# Mutations in an antibody Fv designed against an acyl carrier protein

The starting design was an antibody Fv modelled against an acyl carrier protein from Actinomycetes. All structures and changes in binding were computed, not measured.

Target: MTIDDLRRILTECAGEDESVDLGGDILDTPFTELGYDSLALMETAARIEQEFGVAIPDDEFAELATPRAVLAAVSTAVSAAA

Starting design: VH: EVKLVESGGGLVQPGGSLRLSCATSGFTFDDYLMAWVRQPPGKALEWLAFIDSKSFGYTTDYSASVKGRFTISRDNSQSILYLQMNTLRAEDSATYYCARLEMKGGPFDYWGQGTLVTVSA VL: QVLMTQTPLSLPVSLGDQASISCRSSQSQEGSLGGNLFEWYLQKPGQSPKLLIYKASNRASGVPDRFSGSGSGTDFTLKISRVEAEDLGVYYCFQIYLSKWTFGGGTKLEIK

In silico complex, binder last:
């Protein structure tokens, strides 16, 4: 999973009434500063699992505060599955 | 033991207001997203609003049917969830449930018993 | 603006029968991806709803193994392998999509 994959998924999981700016370098910006609530992040986790076949437990995903942390956790989970 | 108890329902005229309360115990209230769901007599369940946990800054969202008329809030020091209902209409007549989400937006794992609101002239 | 269509609306059964309830979400074409944030709830007469299934197929704690959930994308099914009297009531499917929550219209499971 690349940052472009994650940016796309985050965009799709943003609600109609949420304003999000995912342009530029978002790697270290907390999801809460990007405007994401707990439901949007739960949807993000579910879509990552569906597209990449990687399940991160919901309680572990909640502790991943930034896009960088999510990319690292997905990379780790893919390596463990192999 | 997790416990949710709604109160504040009753009979009200159209255009009126009510505030519902949901007293909670048996869990760290601040850590959980809380929601209100209603059910008109003999009809399906309808989600109304949520308020997120402390970690997500207590942000709120509303269904289109109640946005602008209802306000969800929480008193974290007393572990009480509220629903302020203004400009009530006949179609708001329902049993109102509070519910807790499983940590980080999972399923509704605990529900209260409900409180009945009747909007009638 | 997701719609959750449950079928059938009423399902009369004899005790011991297998029962099958379907739920279809209209969201399948809105984001090209179907989520698995589907849940099933049972509401017995005079009671609040209780969770049966979450993430489409996981049984909640204390739910008997005669209940199974399946499906993906937009089509989801709840099956009860051997209906017992305590299973009677109204079943609701539920989806979280784009931070909005939608219940289906309900399916009443009742004795013939």
């Amino acid at each position: 999973m690349t940052i472009d994959d994650l940016r796309r998924i985050l965009t799709e999981c943003a609600g109609e009434d949420e304003s999000v700016d995912l342009g530029g370098d978002i790697l270290d910006t907390p999801f809460t500063e990007l405007g994401y609530d707990s439901l949007a992040l739960m949807e993000t986790a579910a879509r990552i699992e569906q597209e990449f076949g990687v399940a991160i437990p919901d309680d572990e995903f909640a502790e991943l505060a930034t896009p960088r942390a999510v990319l690292a956790a997905v990379s780790t989970a893919v390596s463990a599955a192999a | 033991e997790v416990k949710l108890v709604e109160s504040g329902g009753g009979l009200v005229q159209p255009g009126g207001s009510l505030r519902l309360s949901c007293a909670t115990s048996g869990f760290t209230f601040d850590d959980y997203l809380m929601a209100w769901v209603r059910q008109p007599p003999g009809k399906a369940l309808e989600w109304l609003a949520f308020i997120d946990s402390k970690s997500f800054g207590y942000t709120t969202d509303y269904s289109a049917s109640v946005k602008g008329r209802f306000t969800i809030s929480r008193d974290n020091s007393q572990s009480i969830l509220y629903l302020q209902m203004n400009t009530l209409r006949a179609e708001d007549s329902a049993t109102y449930y509070c519910a807790r989400l499983e940590m980080k937006g999972g399923p509704f794992d605990y529900w209260g018993q409900g409180t009945l609101v009747t909007v009638s002239a | 603006q997701v719609l959750m269509t449950q079928t059938p609306l009423s399902l009369p059964v004899s005790l011991g029968d297998q029962a099958s309830i379907s739920c279809r979400s209209s969201q399948s074409q809105e984001g090209s991806l179907g989520g698995n944030l589907f849940e099933w709830y049972l509401q017995k007469p005079g009671q609040s709803p209780k969770l049966l299934i979450y993430k489409a197929s996981n049984r909640a704690s204390g739910v008997p193994d005669r209940f199974s959930g399946s499906g993906s994308g937009t089509d989801f099914t709840l099956k009860i392998s051997r209906v017992e009297a305590e299973d009677l009531g109204v079943y609701y499917c539920f989806q979280i999509y784009l931070s909005k929550w939608t219940f289906g219209g309900g399916t009443k499971l009742e004795i013939k």

Numbering is sequential along each chain, and antibody residues are marked heavy or light. Heavy L33, heavy F50 and light W101 surrounded target L39, while light L37, I96, L98 and S99 met the same helix around target E43. Heavy D52 hydrogen-bonded to target S38, and heavy K104 and light K55 lay against acidic target residues. Each trial mutated the baseline, meaning the best design so far.

## Heavy K104I/G105F and light I96Q

Heavy K104I/G105F with light I96Q was predicted to be strongly unfavorable for binding. In CDR-H3, heavy K104 had lain against target D58 and D59, while heavy G105 had no stable contact. Light I96 had touched target E43. The mutant could not be placed reliably, leaving the cause unclear.

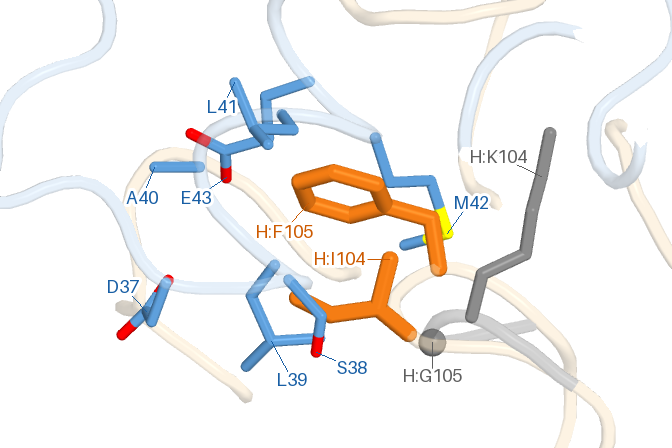
Heavy K104I/G105F overlaid on the earlier pose near target L39 and M42, with old side chains gray, new ones orange and target residues blue. These views use one predicted model apiece and draw its polar contacts as dashes; a bond that most other predictions lack is treated as absent in the text.

## Light L33W/L98D

With light L33W/L98D, predicted binding deteriorated relative to the baseline. Light L33 in CDR-L1 had rested on target R47, and light L98 in CDR-L3 on target C13, with its backbone bonded to target E43. The new pose was uncertain, but an aspartate beside that glutamate may have been repelled.

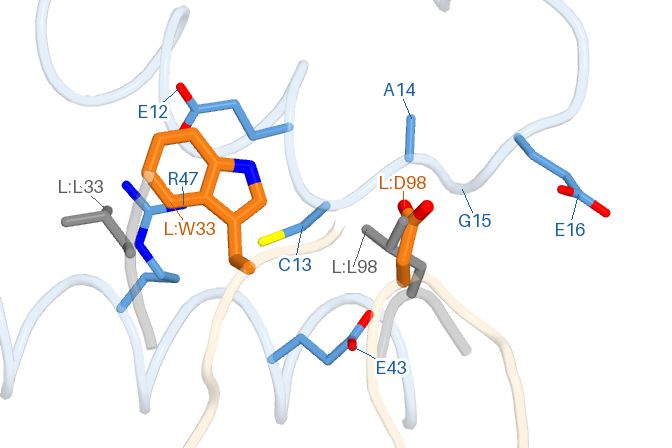
Light L33W/L98D near target C13, E43 and R47.

## Heavy L101R and light L33F

The heavy L101R, light L33F mutant showed diminished binding in the model. Heavy L101 in CDR-H3 had only grazed target L39, and light L33 had contacted target R47. No dependable pose emerged to show whether the added charge or the ring was responsible.

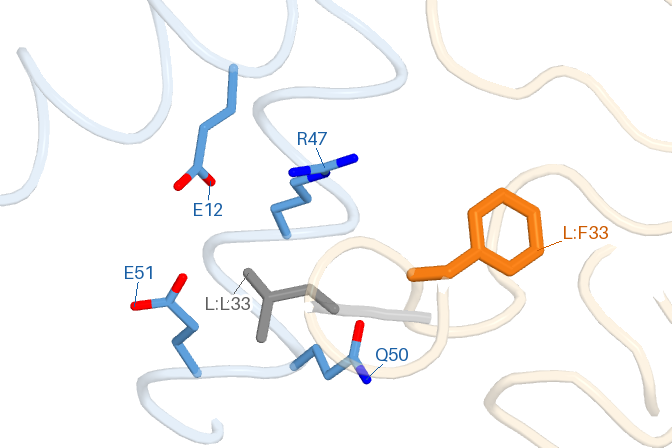
Light L33F overlaid on the earlier pose near target R47 and Q50.

## Heavy K104E and light L37F

The predicted consequence of heavy K104E with light L37F was a loss in binding. The first mutation reversed a charge beside target D58 and D59, and the second enlarged a CDR-L1 side chain against target M42, E43 and A46. Repulsion and crowding were both plausible, but the pose was unresolved.

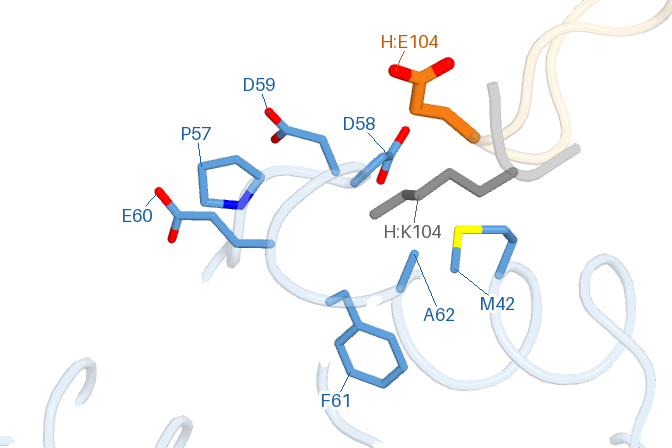
Heavy K104E near target D58 and D59.

## Heavy D52F/L101K and light L33K

Heavy D52F/L101K with light L33K was unfavorable for predicted binding. Phenylalanine could not reproduce the hydrogen bonds from heavy D52 in CDR-H2 to target S38, and the lysines replaced leucines near target L39 and R47. Without a trustworthy pose, these explanations remained tentative.

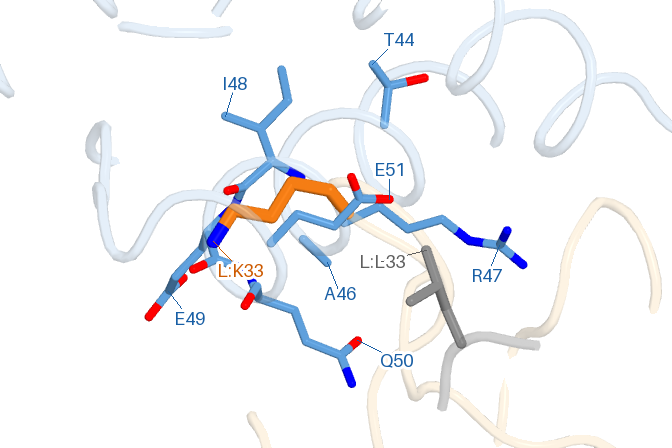
Light L33K overlaid on the earlier pose near target A46, R47 and Q50.

## Heavy F50Y

Heavy F50Y improved predicted binding and became the baseline. The CDR-H2 ring stayed against target L39, while the tyrosine added packing and a hydrogen bond to target D37. Its hydroxyl probably suited this boundary between a hydrophobic side chain and an acidic one. Heavy M103 also reached target S38, and the light L33 backbone bonded to target R47.

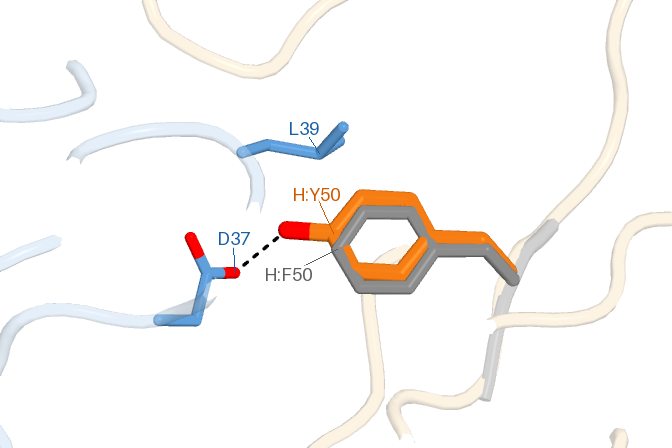
Heavy F50Y with target D37 and L39.

## Light S32N/L37M

The light S32N/L37M mutant had enhanced computed binding and was carried forward. Light N32 brushed target R47 and Q50, where serine had no stable contact, and light M37 kept only target M42 of the leucine's partners. Light L33 now lay across target E43, A46 and R47, although its backbone bond went, as did the contacts of heavy M103 with target S38 and light I96 with target E43. The flexible methionine may have let CDR-L1 settle, but neither mutation was tested alone.

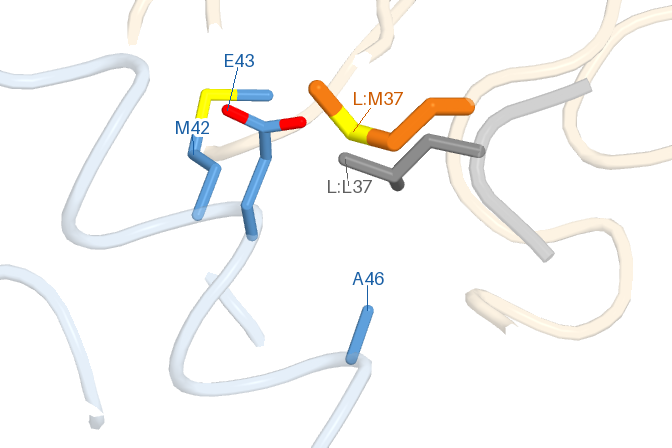
Light L37M with target M42, E43 and A46.

## Heavy L101G and light L33K/Y97K

Heavy L101G with light L33K/Y97K produced a large predicted loss in binding. Light L33 had spanned target E43, A46 and R47, whereas heavy L101 and light Y97 had only skimmed target L39 and E43, respectively. Removing these hydrophobic side chains may have disturbed the loops, though the model settled on no clear pose.

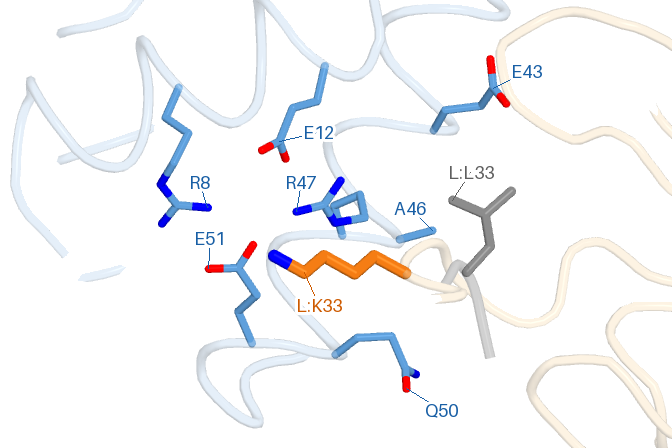
Light L33K overlaid on the earlier pose near target E43, A46 and R47.

## Heavy L101I and light I96V

Heavy L101I with light I96V was computed to be highly unfavorable for binding. Heavy I101 lost the leucine's marginal contact with target L39, while light V96 packed against that residue, as the baseline isoleucine did. These small differences did not explain so large an effect.

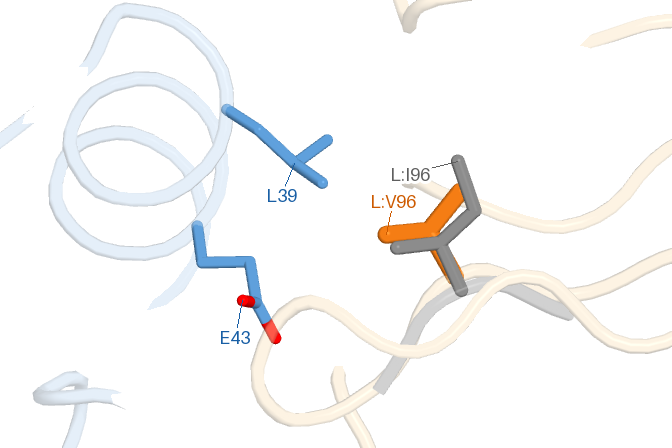
Light I96V with target L39 and E43.

## Light G31Y

With light G31Y, predicted binding was essentially unchanged, and the baseline was retained. The CDR-L1 glycine had scarcely reached target R47, whereas tyrosine packed against target E12, C13, E43 and R47 and hydrogen-bonded to E43. A salt bridge between heavy K67 and target D17 disappeared, possibly offsetting the new contacts.

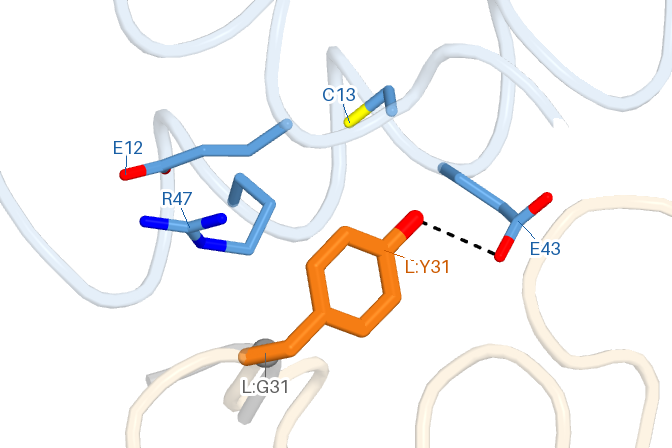
Light G31Y with target E12, C13, E43 and R47.

## Heavy Y50F/G105F and light S99R

The heavy Y50F/G105F, light S99R mutant had greatly diminished predicted binding. Heavy F50 lost the hydrogen bond to target D37, and heavy F105 grazed only target D58, where glycine had also grazed M42. Light R99 kept its backbone bond to target E43 and added a salt bridge to D37, but light L33 lost contact with target E43. The earlier heavy F50Y result suggested that the missing hydroxyl contributed.

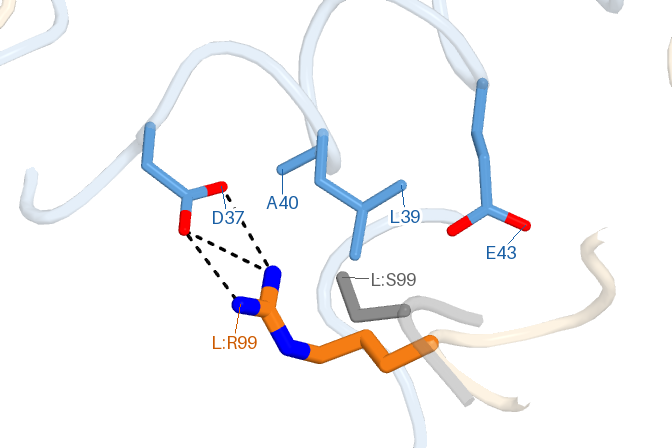
Light S99R with target D37, L39 and E43.

## Heavy Y50F and light E30V/L33G

For heavy Y50F with light E30V/L33G, the modelled consequence was a large loss in binding. The bond to target D37 vanished again, as did the light E30 backbone bond to target R47. Light G33 merely brushed target A46 and Q50 in place of the leucine's packing. Light N36 lost its bond to target E49 and light I96 left target L39, suggesting a broadly loosened interface.

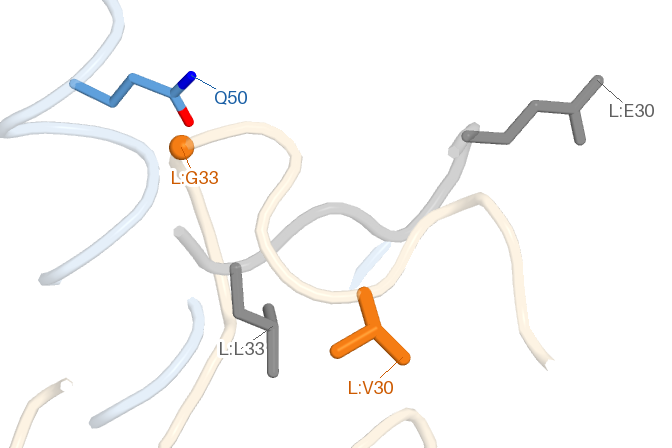
Light E30V/L33G near target Q50, with the old binder overlaid on the new pose.

## Heavy K104E

Heavy K104E alone was strongly unfavorable for predicted binding. Like the lysine, the glutamate lay against target D59, but it brought two negative charges together, the likely cause. Light I96 also lost target L39, while light N36 gained a bond to the backbone of target A46.

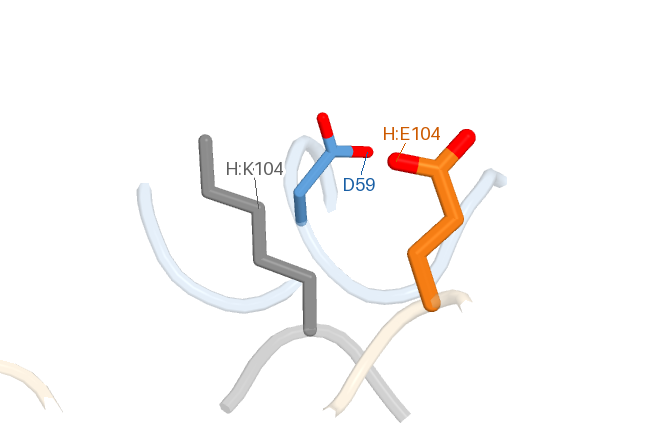
Heavy K104E beside target D59, with the old binder overlaid on the new pose.

## Heavy L33M and light N36D/S99K

With heavy L33M and light N36D/S99K, predicted binding deteriorated sharply. Heavy L33 in CDR-H1 had packed against target L39, the light S99 backbone had bonded to target E43, and light N36 to target E49. An aspartate facing E49 may have been repelled, but the mutant's placement was too uncertain to tell.

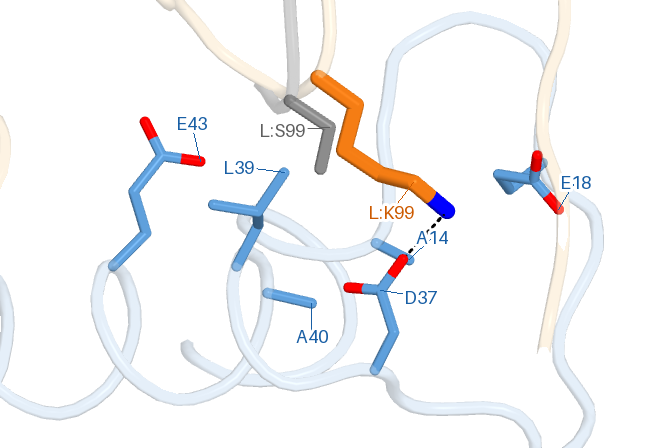
Light S99K near target D37, L39 and E43.

## Heavy T59I/G105N

The heavy T59I/G105N mutant showed reduced computed binding. Heavy I59 in CDR-H2 pressed a nonpolar side chain against target D37, which threonine had only grazed, probably a poor match. Heavy N105 lost the glycine's faint contacts with target M42 and D58. Heavy M103 gained target M42, but contacts with target T32, R47 and E49 were lost elsewhere.

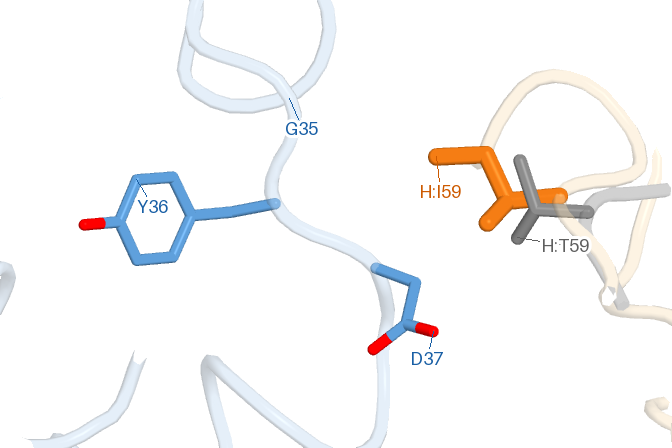
Heavy T59I near target Y36 and D37.

## Heavy S55R/F56Y and light G31Y

Heavy S55R/F56Y with light G31Y brought a predicted gain in binding and became the baseline. In CDR-H2, heavy S55 had hardly touched target T32, whereas arginine formed a salt bridge with target E63 and bonded to the backbone of A62. Heavy Y56 kept the phenylalanine's packing on target T32, D37, S38 and L41, and light Y31 repeated its earlier contacts. Heavy T59 gained a bond to target D37, and heavy M103 reached target S38 and M42. Since light G31Y alone had been neutral, the arginine was a plausible contributor, though it was never isolated.

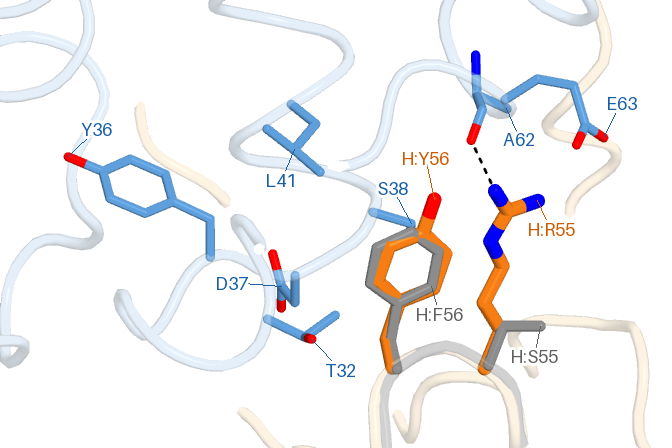
Heavy S55R/F56Y with target T32, D37, S38, L41, A62 and E63.

## The final design

The best design carried heavy F50Y/S55R/F56Y and light G31Y/S32N/L37M. Its interface was modelled with confidence, and its predicted binding was far better than that of the starting design.

Final design: VH: EVKLVESGGGLVQPGGSLRLSCATSGFTFDDYLMAWVRQPPGKALEWLAYIDSKRYGYTTDYSASVKGRFTISRDNSQSILYLQMNTLRAEDSATYYCARLEMKGGPFDYWGQGTLVTVSA VL: QVLMTQTPLSLPVSLGDQASISCRSSQSQEYNLGGNMFEWYLQKPGQSPKLLIYKASNRASGVPDRFSGSGSGTDFTLKISRVEAEDLGVYYCFQIYLSKWTFGGGTKLEIK

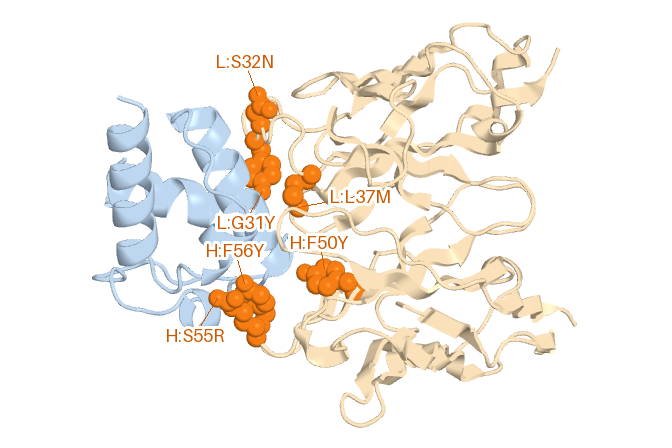
The final complex, with the target pale blue, the binder pale orange and the mutated side chains as orange spheres.

## What the predictions favored

The predictions favored a hydrophobic center with polar partners at its edge. Target L39 was enclosed by heavy L33 and Y50 and light I96 and W101, and target M42 met methionines at heavy 103 and light 37. Target D37 and S38 took hydrogen bonds from heavy Y50, T59 and D52, with the hydroxyl of heavy Y50 the best-supported gain. Target E43 accepted backbone bonds from light L98 and S99, while light L33 covered the helix out to target R47.

Acidic target D58, D59 and E63 were matched by basic light K55, heavy K104 and heavy R55, and a negative charge at heavy 104 was the clearest feature to avoid. Every variant that replaced light L33, heavy L101 or heavy G105 also fared worse in the predictions, although always alongside other mutations. Extra contacts did not guarantee a predicted gain, as light G31Y showed.